# Side-chain swaps in a nanobody against the ATP synthase epsilon chain

The surface covered by this nanobody lay on the ATP synthase epsilon chain from Verrucomicrobiota. It consisted of short strands and connecting loops near the target's amino terminus, with exposed hydrophobic side chains set among serines, glycines and charged residues. All structures and binding effects described here came from computation rather than experiment.

Target sequence: MRVFSLIVRDPTHVIRRDDVVSFVGADASGSFGILAGHERFLTSLRFGLARFRIAGDDGINYLALASGLLSFRENTATICTQHFFLDRDRDRIAQALEGEIKREEADLREMHTIARNLEREMLRRLWELGRTAPRRVL

Starting nanobody: QVQLVESGGGLVQPRGSLRLSCAASGFTFSEEFMSWYRQAPGKEREMVSTISTNGKRTNYSDSVKGRFTISRDNAKNTVYLHMNSLKPEDTAVYYCNADGGYGDPWGQGTQVTVSS

Backbone model:
Amino acid sequence: MRVFSLIVRDPTHVIRRDDVVSFVGADASGSFGILAGHERFLTSLRFGLARFRIAGDDGINYLALASGLLSFRENTATICTQHFFLDRDRDRIAQALEGEIKREEADLREMHTIARNLEREMLRRLWELGRTAPRRVL
Amino acid sequence: QVQLVESGGGLVQPRGSLRLSCAASGFTFSEEFMSWYRQAPGKEREMVSTISTNGKRTNYSDSVKGRFTISRDNAKNTVYLHMNSLKPEDTAVYYCNADGGYGDPWGQGTQVTVSS
């Protein structure tokens, strides 16, 4: 059975497996696979779920990723990402993905709140200028 | 149920060509990464080629690169392997597979024999 190495890295964690038989991820081409003997390539991974299998194990290893970069070279897949979660339990990995979605939604909501507050402050300042500034009605 | 049916194998002379087909059913074919494998007598099954769901990312083992071309037709639920410049070492049973969670079961395969 032919295997390859997988390295996954974010700013605080790294994992390495040397017994991987297959990896499935997603990029602009849709779902794609890496098998032992794959030629060199580089791709941008989309936010979402990837998976891999290891030699002698019937189970699936789930990898939840923020977007990232995947490089395959010398029979080694290296992934650099901002956040990743690894689990064999599909329910736990689904919860990890939902947590990332909620975090992104909260960040977007915060941005909208900041923009609204700035708009209110600008309107208030404009009202104050109109109240205290000399006006000429023509 | 998942079903994979390979066809198009046969006996060919060296430098000949063949086109293999794999008809898939029992899953959403357009959502699955597809691959071709081969197994020669007394050897382990080895990867030959892979293709992404939209067909634009392909990969080939070094032993077949430049000679084989993988393609897919998502409307027909079929993946193809065009084999050119065939050599005796290409003699094997060829299998398709959907590694994206449908990598099991395997079909019966199709025999390719390149005569000397």

Residues were numbered sequentially along each chain, not by an antibody scheme. At the start, binder Phe33 rested on target Val24, Phe32, Gly33 and Leu35. The binder's CDR2 loop ran alongside target residues 27 to 32, and its framework Lys65 formed a salt bridge with target Glu39. Each candidate was made from, and compared with, the best design so far, called the baseline.

## Asp99Ile

Binder Asp99, in CDR3, only grazed target Ser22 and Val24. With isoleucine in its place, the candidate came out behind in the prediction and was dropped. No reliable bound arrangement emerged, and the faint original contacts did not explain the loss.

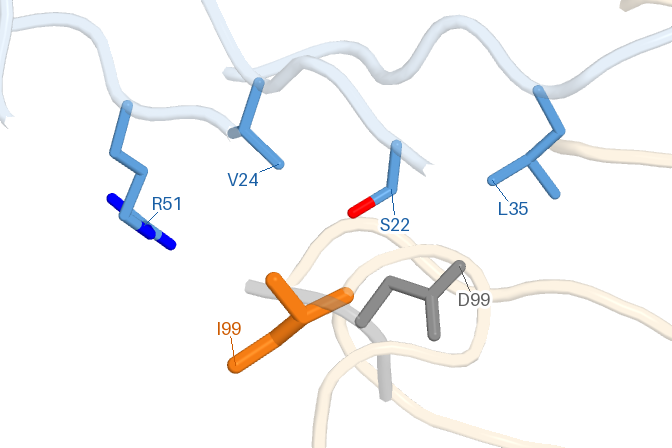
Asp99Ile is laid onto the baseline pose near target Ser22, Val24, Leu35 and Arg51, with the old side chain gray, the new one orange and target residues blue. The close-ups each come from a single predicted structure, whose polar contacts are dashed; some don't hold up in repeat predictions, and the text doesn't count them.

## Ser52Gly

In CDR2, binder Ser52 hydrogen-bonded to the side chain and backbone of target Ser29 and lay against Ser29 and Phe32. The glycine candidate scored far below the baseline. Its placement was uncertain, but removing the hydroxyl probably cost those bonds, and glycine may also have loosened the loop.

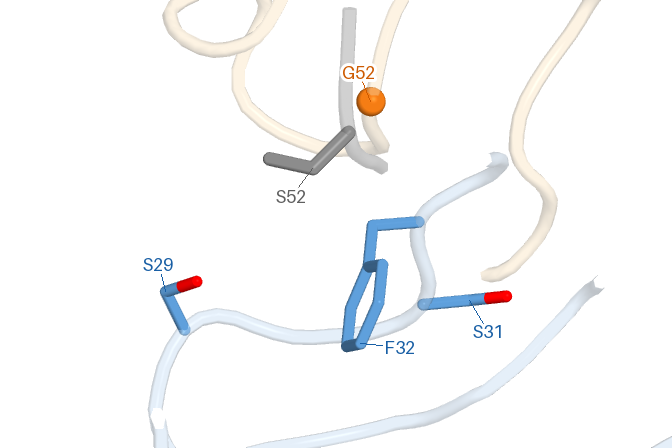
Ser52Gly is shown beside target Ser29, Ser31 and Phe32.

## Arg57Trp

Tryptophan replaced binder Arg57, a CDR2 residue that formed a salt bridge with target Asp27, hydrogen-bonded to Thr43 and leaned on Phe32 and Phe41. The prediction put this candidate far behind, with no dependable pose. A broad, rigid ring presumably could not reproduce arginine's combination of flexible reach and positive charge.

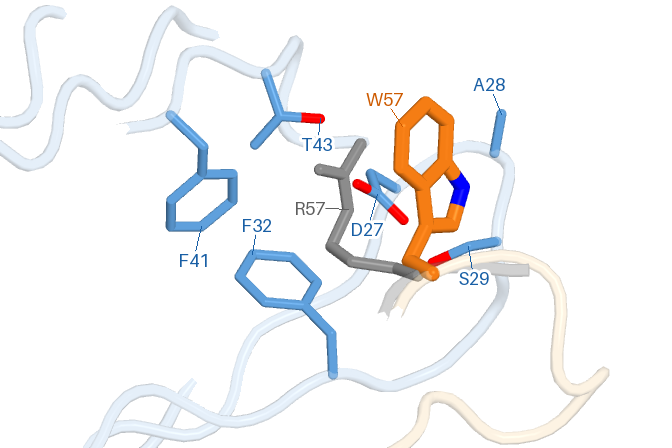
Arg57Trp is overlaid on the baseline pose among target Asp27, Phe32, Phe41 and Thr43.

## Arg57Ser

The same binder arginine, with its links to target Asp27, Thr43 and the two phenylalanines, was next swapped for serine. This candidate also scored far below the baseline and could not be placed with confidence. Serine was probably too short to span that patch, and it offered no charge to pair with the aspartate.

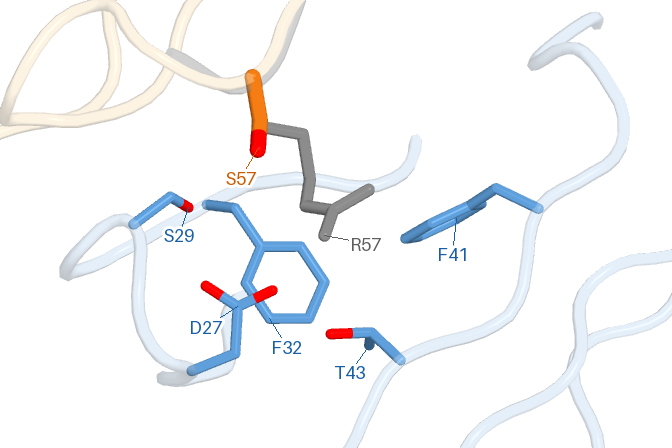
Arg57Ser is overlaid on the baseline pose near target Asp27, Phe32, Phe41 and Thr43.

## Asn54Arg

Binder Asn54, in CDR2, touched target Ser29 and shared a main-chain hydrogen bond with it. Swapping in arginine left the candidate behind in the prediction. Its contacts remained unresolved. A main-chain bond needs no particular side chain, so the swap may have acted through loop shape, since asparagine is well suited to tight turns.

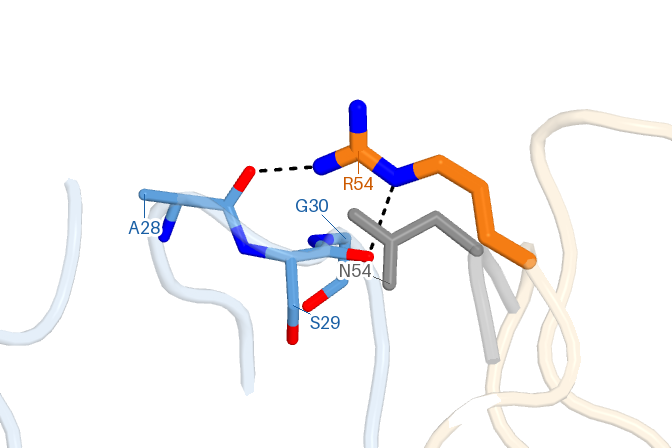
Asn54Arg is shown with target Ala28, Ser29 and Gly30.

## Ser52Phe and Arg57His

Two CDR2 swaps came together: phenylalanine for Ser52, which bonded to target Ser29, and histidine for Arg57, which paired with target Asp27. The candidate came out far behind. No trustworthy pose was found. Both sets of polar contacts were probably disturbed, although the damage could not be divided between the swaps.

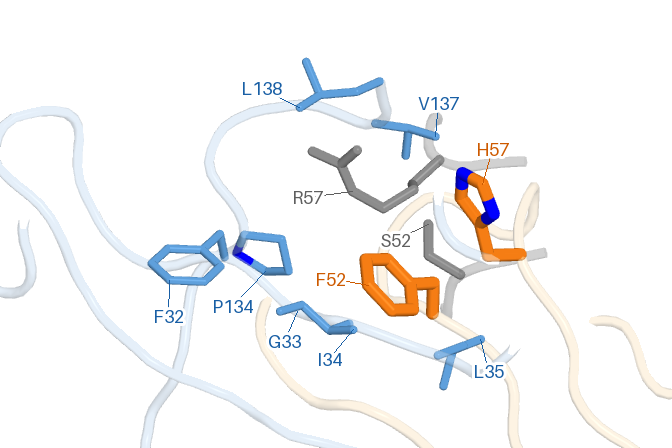
Ser52Phe and Arg57His are shown with target residues including Phe32, Leu35, Pro134 and Leu138.

## Thr53Leu

Binder Thr53 sat against target Ser31 and hydrogen-bonded to its backbone, partly through its own main chain. With leucine at this CDR2 position, the candidate scored far below the baseline. Its binding mode was unclear, but a larger side chain with no polar group plausibly made a poor partner for exposed backbone.

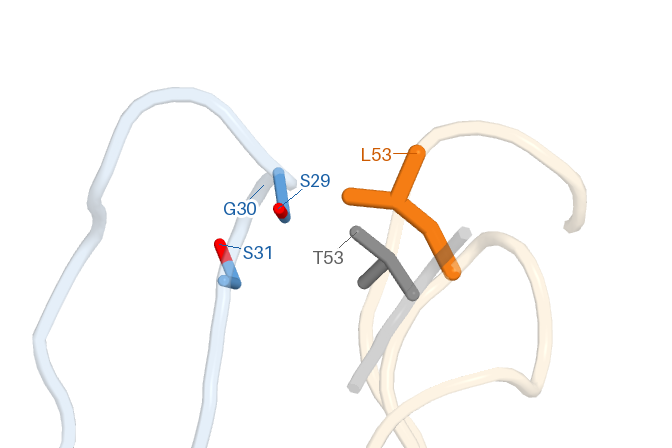
Thr53Leu is shown next to target Ser29, Gly30 and Ser31.

## Thr53Arg

Arginine then replaced the same binder threonine, the partner of target Ser31. Again the candidate fell far behind in the prediction, without a well-defined pose. Arginine can donate hydrogen bonds, so polarity alone seemed insufficient, and its length or charge may have been the obstacle. The starting nanobody remained the baseline.

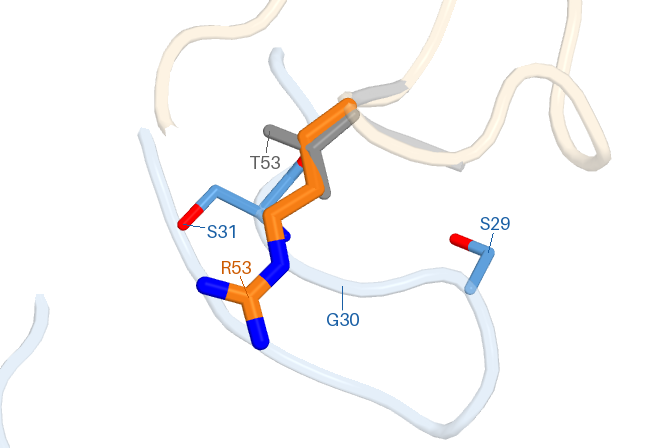
Thr53Arg is overlaid on the baseline pose beside target Ser29, Gly30 and Ser31.

## Asp104Phe

Binder Asp104, in CDR3, had no lasting contact with the target. The phenylalanine candidate came out ahead in the prediction and became the baseline.

Phe104 made no steady contact either. Elsewhere, the backbone of binder Tyr60 gained a hydrogen bond to target Glu39, while binder Met47 lost its contact with target Leu35. The benefit was presumably indirect, perhaps through the shape or charge of CDR3, but the contacts did not establish a cause.

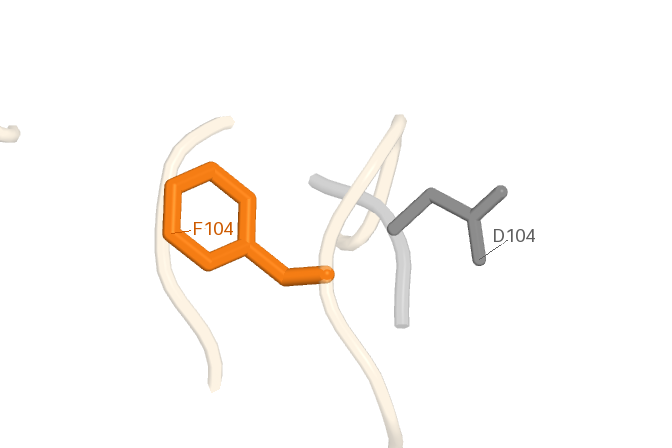
Asp104Phe is shown with no target residue close enough to be drawn.

## Ser52Glu and Arg57Ile

Glutamate replaced binder Ser52, beside target Ser29 and Phe32, while isoleucine replaced binder Arg57, the partner of target Asp27. Together they scored far below the new baseline. The complex could not be modelled reliably. Adding an acid and removing a base near Asp27 may have created repulsion, though neither swap was tested alone.

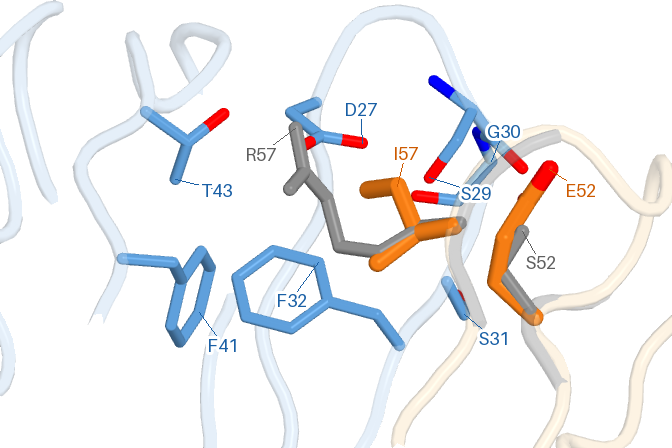
Ser52Glu and Arg57Ile are overlaid on the baseline pose near target Asp27, Ser29, Phe32 and Phe41.

## Ser52Tyr

Binder Ser52, which bonded to target Ser29 and touched Phe32, was swapped for tyrosine. The prediction placed the candidate far behind, and it was not kept. No convincing pose emerged. In this sequence background, the loop may have been unable to accommodate a ring that carried the hydroxyl so much farther out.

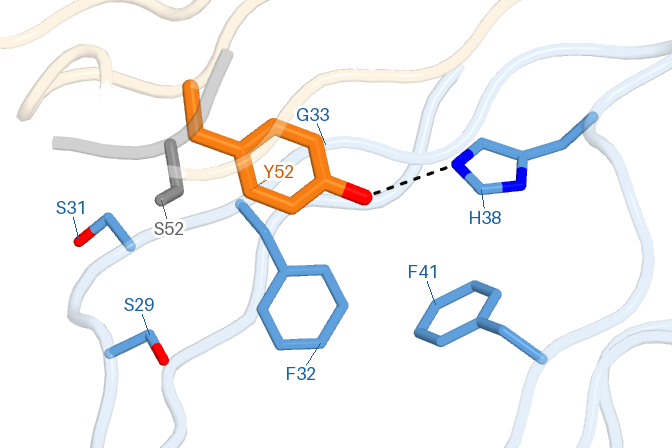
Ser52Tyr is shown among target Ser29, Ser31, Phe32, His38 and Phe41.

## Arg57Phe and Tyr102Trp

Phenylalanine replaced binder Arg57, which paired with target Asp27, and tryptophan replaced CDR3 Tyr102, which lay against target Met1, Val21, Ser22 and Arg53. This candidate scored far below the baseline, and its contacts could not be assigned. Given the earlier single swaps, losing Arg57 might have been enough, so the effect of Trp102 remained unknown.

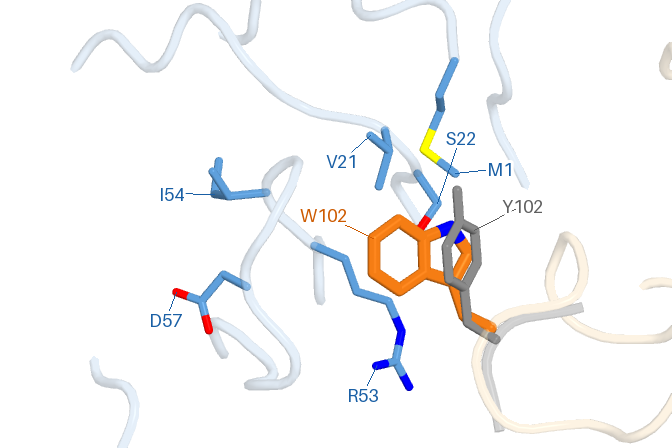
Tyr102Trp is overlaid on the baseline pose near target Met1, Val21, Ser22 and Arg53.

## Glu32Asn and Gly55Asn

Asparagine replaced both binder Glu32, a CDR1 residue that brushed target Arg51, and binder Gly55, a CDR2 residue without a stable target contact. The pair came out behind and was discarded. Neither asparagine engaged the target consistently, so the contacts offered little explanation. Weaker attraction to Arg51 and a strained CDR2 turn were both possible.

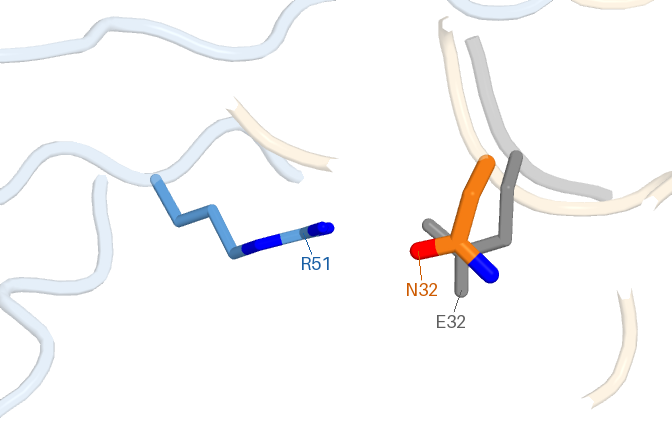
Glu32Asn is shown with target Arg51.

## Tyr102Phe

This swap removed the hydroxyl from binder Tyr102, which rested on target Met1, Val21, Ser22 and Arg53. The candidate scored above the baseline, and Phe102 was carried forward with Phe104. The new ring touched the same residues. The site therefore seemed to reward aromatic packing, and phenylalanine may have avoided the cost of partly burying a hydroxyl that had no partner on the target.

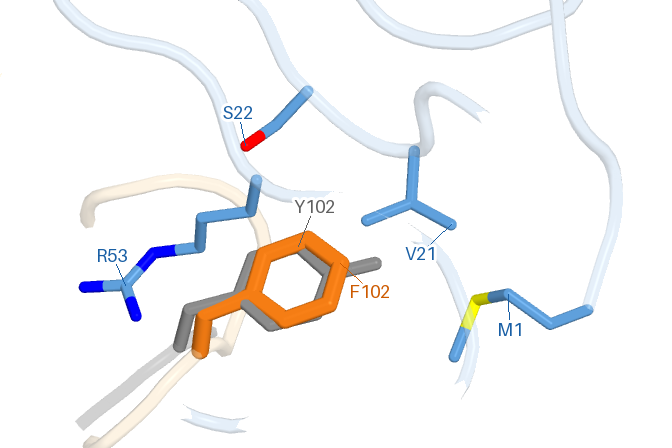
Tyr102Phe is shown against target Met1, Val21, Ser22 and Arg53.

## Ser52Tyr and Thr53Asn

Tyrosine replaced binder Ser52, which bonded to target Ser29, and asparagine replaced binder Thr53, which bonded to the backbone of target Ser31. The combination came out ahead in the prediction and became the baseline.

Tyr52 hydrogen-bonded to target Asp27 and spread across Asp27, Ser29, Gly30, Ser31 and Phe32, while Asn53 preserved the bonds to Ser31. Binder Asn54 lost its hydrogen bond to the backbone of target Ala28, along with its packing and main-chain pairing with Ser29. In the framework, binder Glu44 gained contact with target Met1 and hydrogen bonds to the backbones of Met1 and Arg2.

Ser52Tyr alone had scored far below its baseline, so Asn53 may have let the loop settle around the ring. However, Phe102 had also been added since then, and Thr53Asn was never tested alone, so no single swap could take the credit.

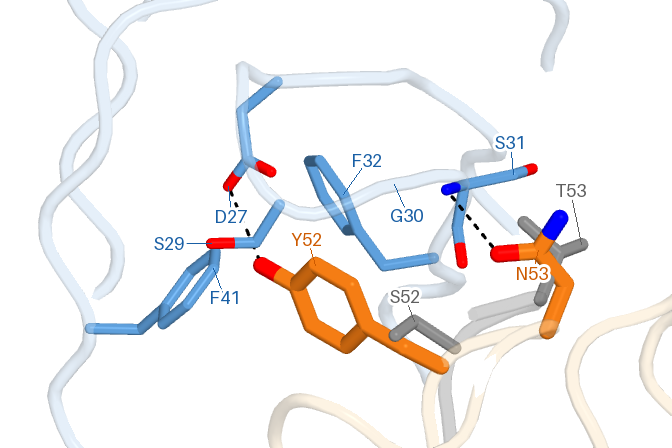
Ser52Tyr and Thr53Asn are shown with target Asp27, Ser29, Gly30, Ser31 and Phe32.

## Ser52Tyr, Thr53Asn, Tyr102Phe and Asp104Phe together

The best design overall carried these four swaps. It came out far ahead of the starting nanobody in the prediction, and its interface was modelled with confidence.

Final nanobody: QVQLVESGGGLVQPRGSLRLSCAASGFTFSEEFMSWYRQAPGKEREMVSTIYNNGKRTNYSDSVKGRFTISRDNAKNTVYLHMNSLKPEDTAVYYCNADGGFGFPWGQGTQVTVSS

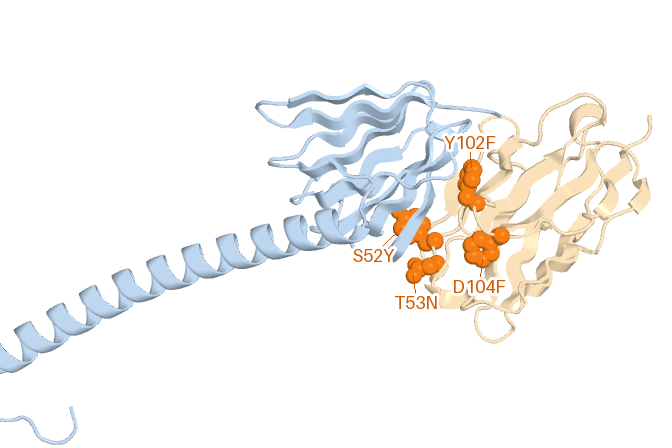
The whole final complex is shown with the target pale blue, the binder pale orange and the side chains that differ from the start as orange spheres.

## What the target wanted from a binder

The predictions favored a CDR2 closely fitted to target residues 27 to 32. Binder position 53 suited a compact polar side chain, threonine or asparagine, that could bond to the backbone of target Ser31. Position 52 suited serine, or tyrosine when Asn53 and Phe102 were also present. Binder Asn54 and Arg57 were best retained. Every candidate lacking Arg57 fell far behind, although in the final model it only touched target Ser29, so its original salt bridge may not have been the whole reason.

Outside CDR2, the predictions favored phenylalanine at binder position 102, against target Met1, Val21, Ser22 and Arg53, and at position 104, away from direct contact. Binder Phe33, Tyr37 and Met47 covered the hydrophobic patch around target Val24, Phe32 and Leu35 in the final model, though none was varied. Salt bridges joined binder Glu46 to target Arg2, binder Lys65 to target Glu39, and binder Asp99 to target Arg51.

The swaps to avoid, according to the predictions, were leucine or arginine at position 53, arginine at 54, isoleucine at 99 and the replacement of Arg57. At position 52, they disfavored glycine, and also a large ring introduced without supporting changes elsewhere in the binder.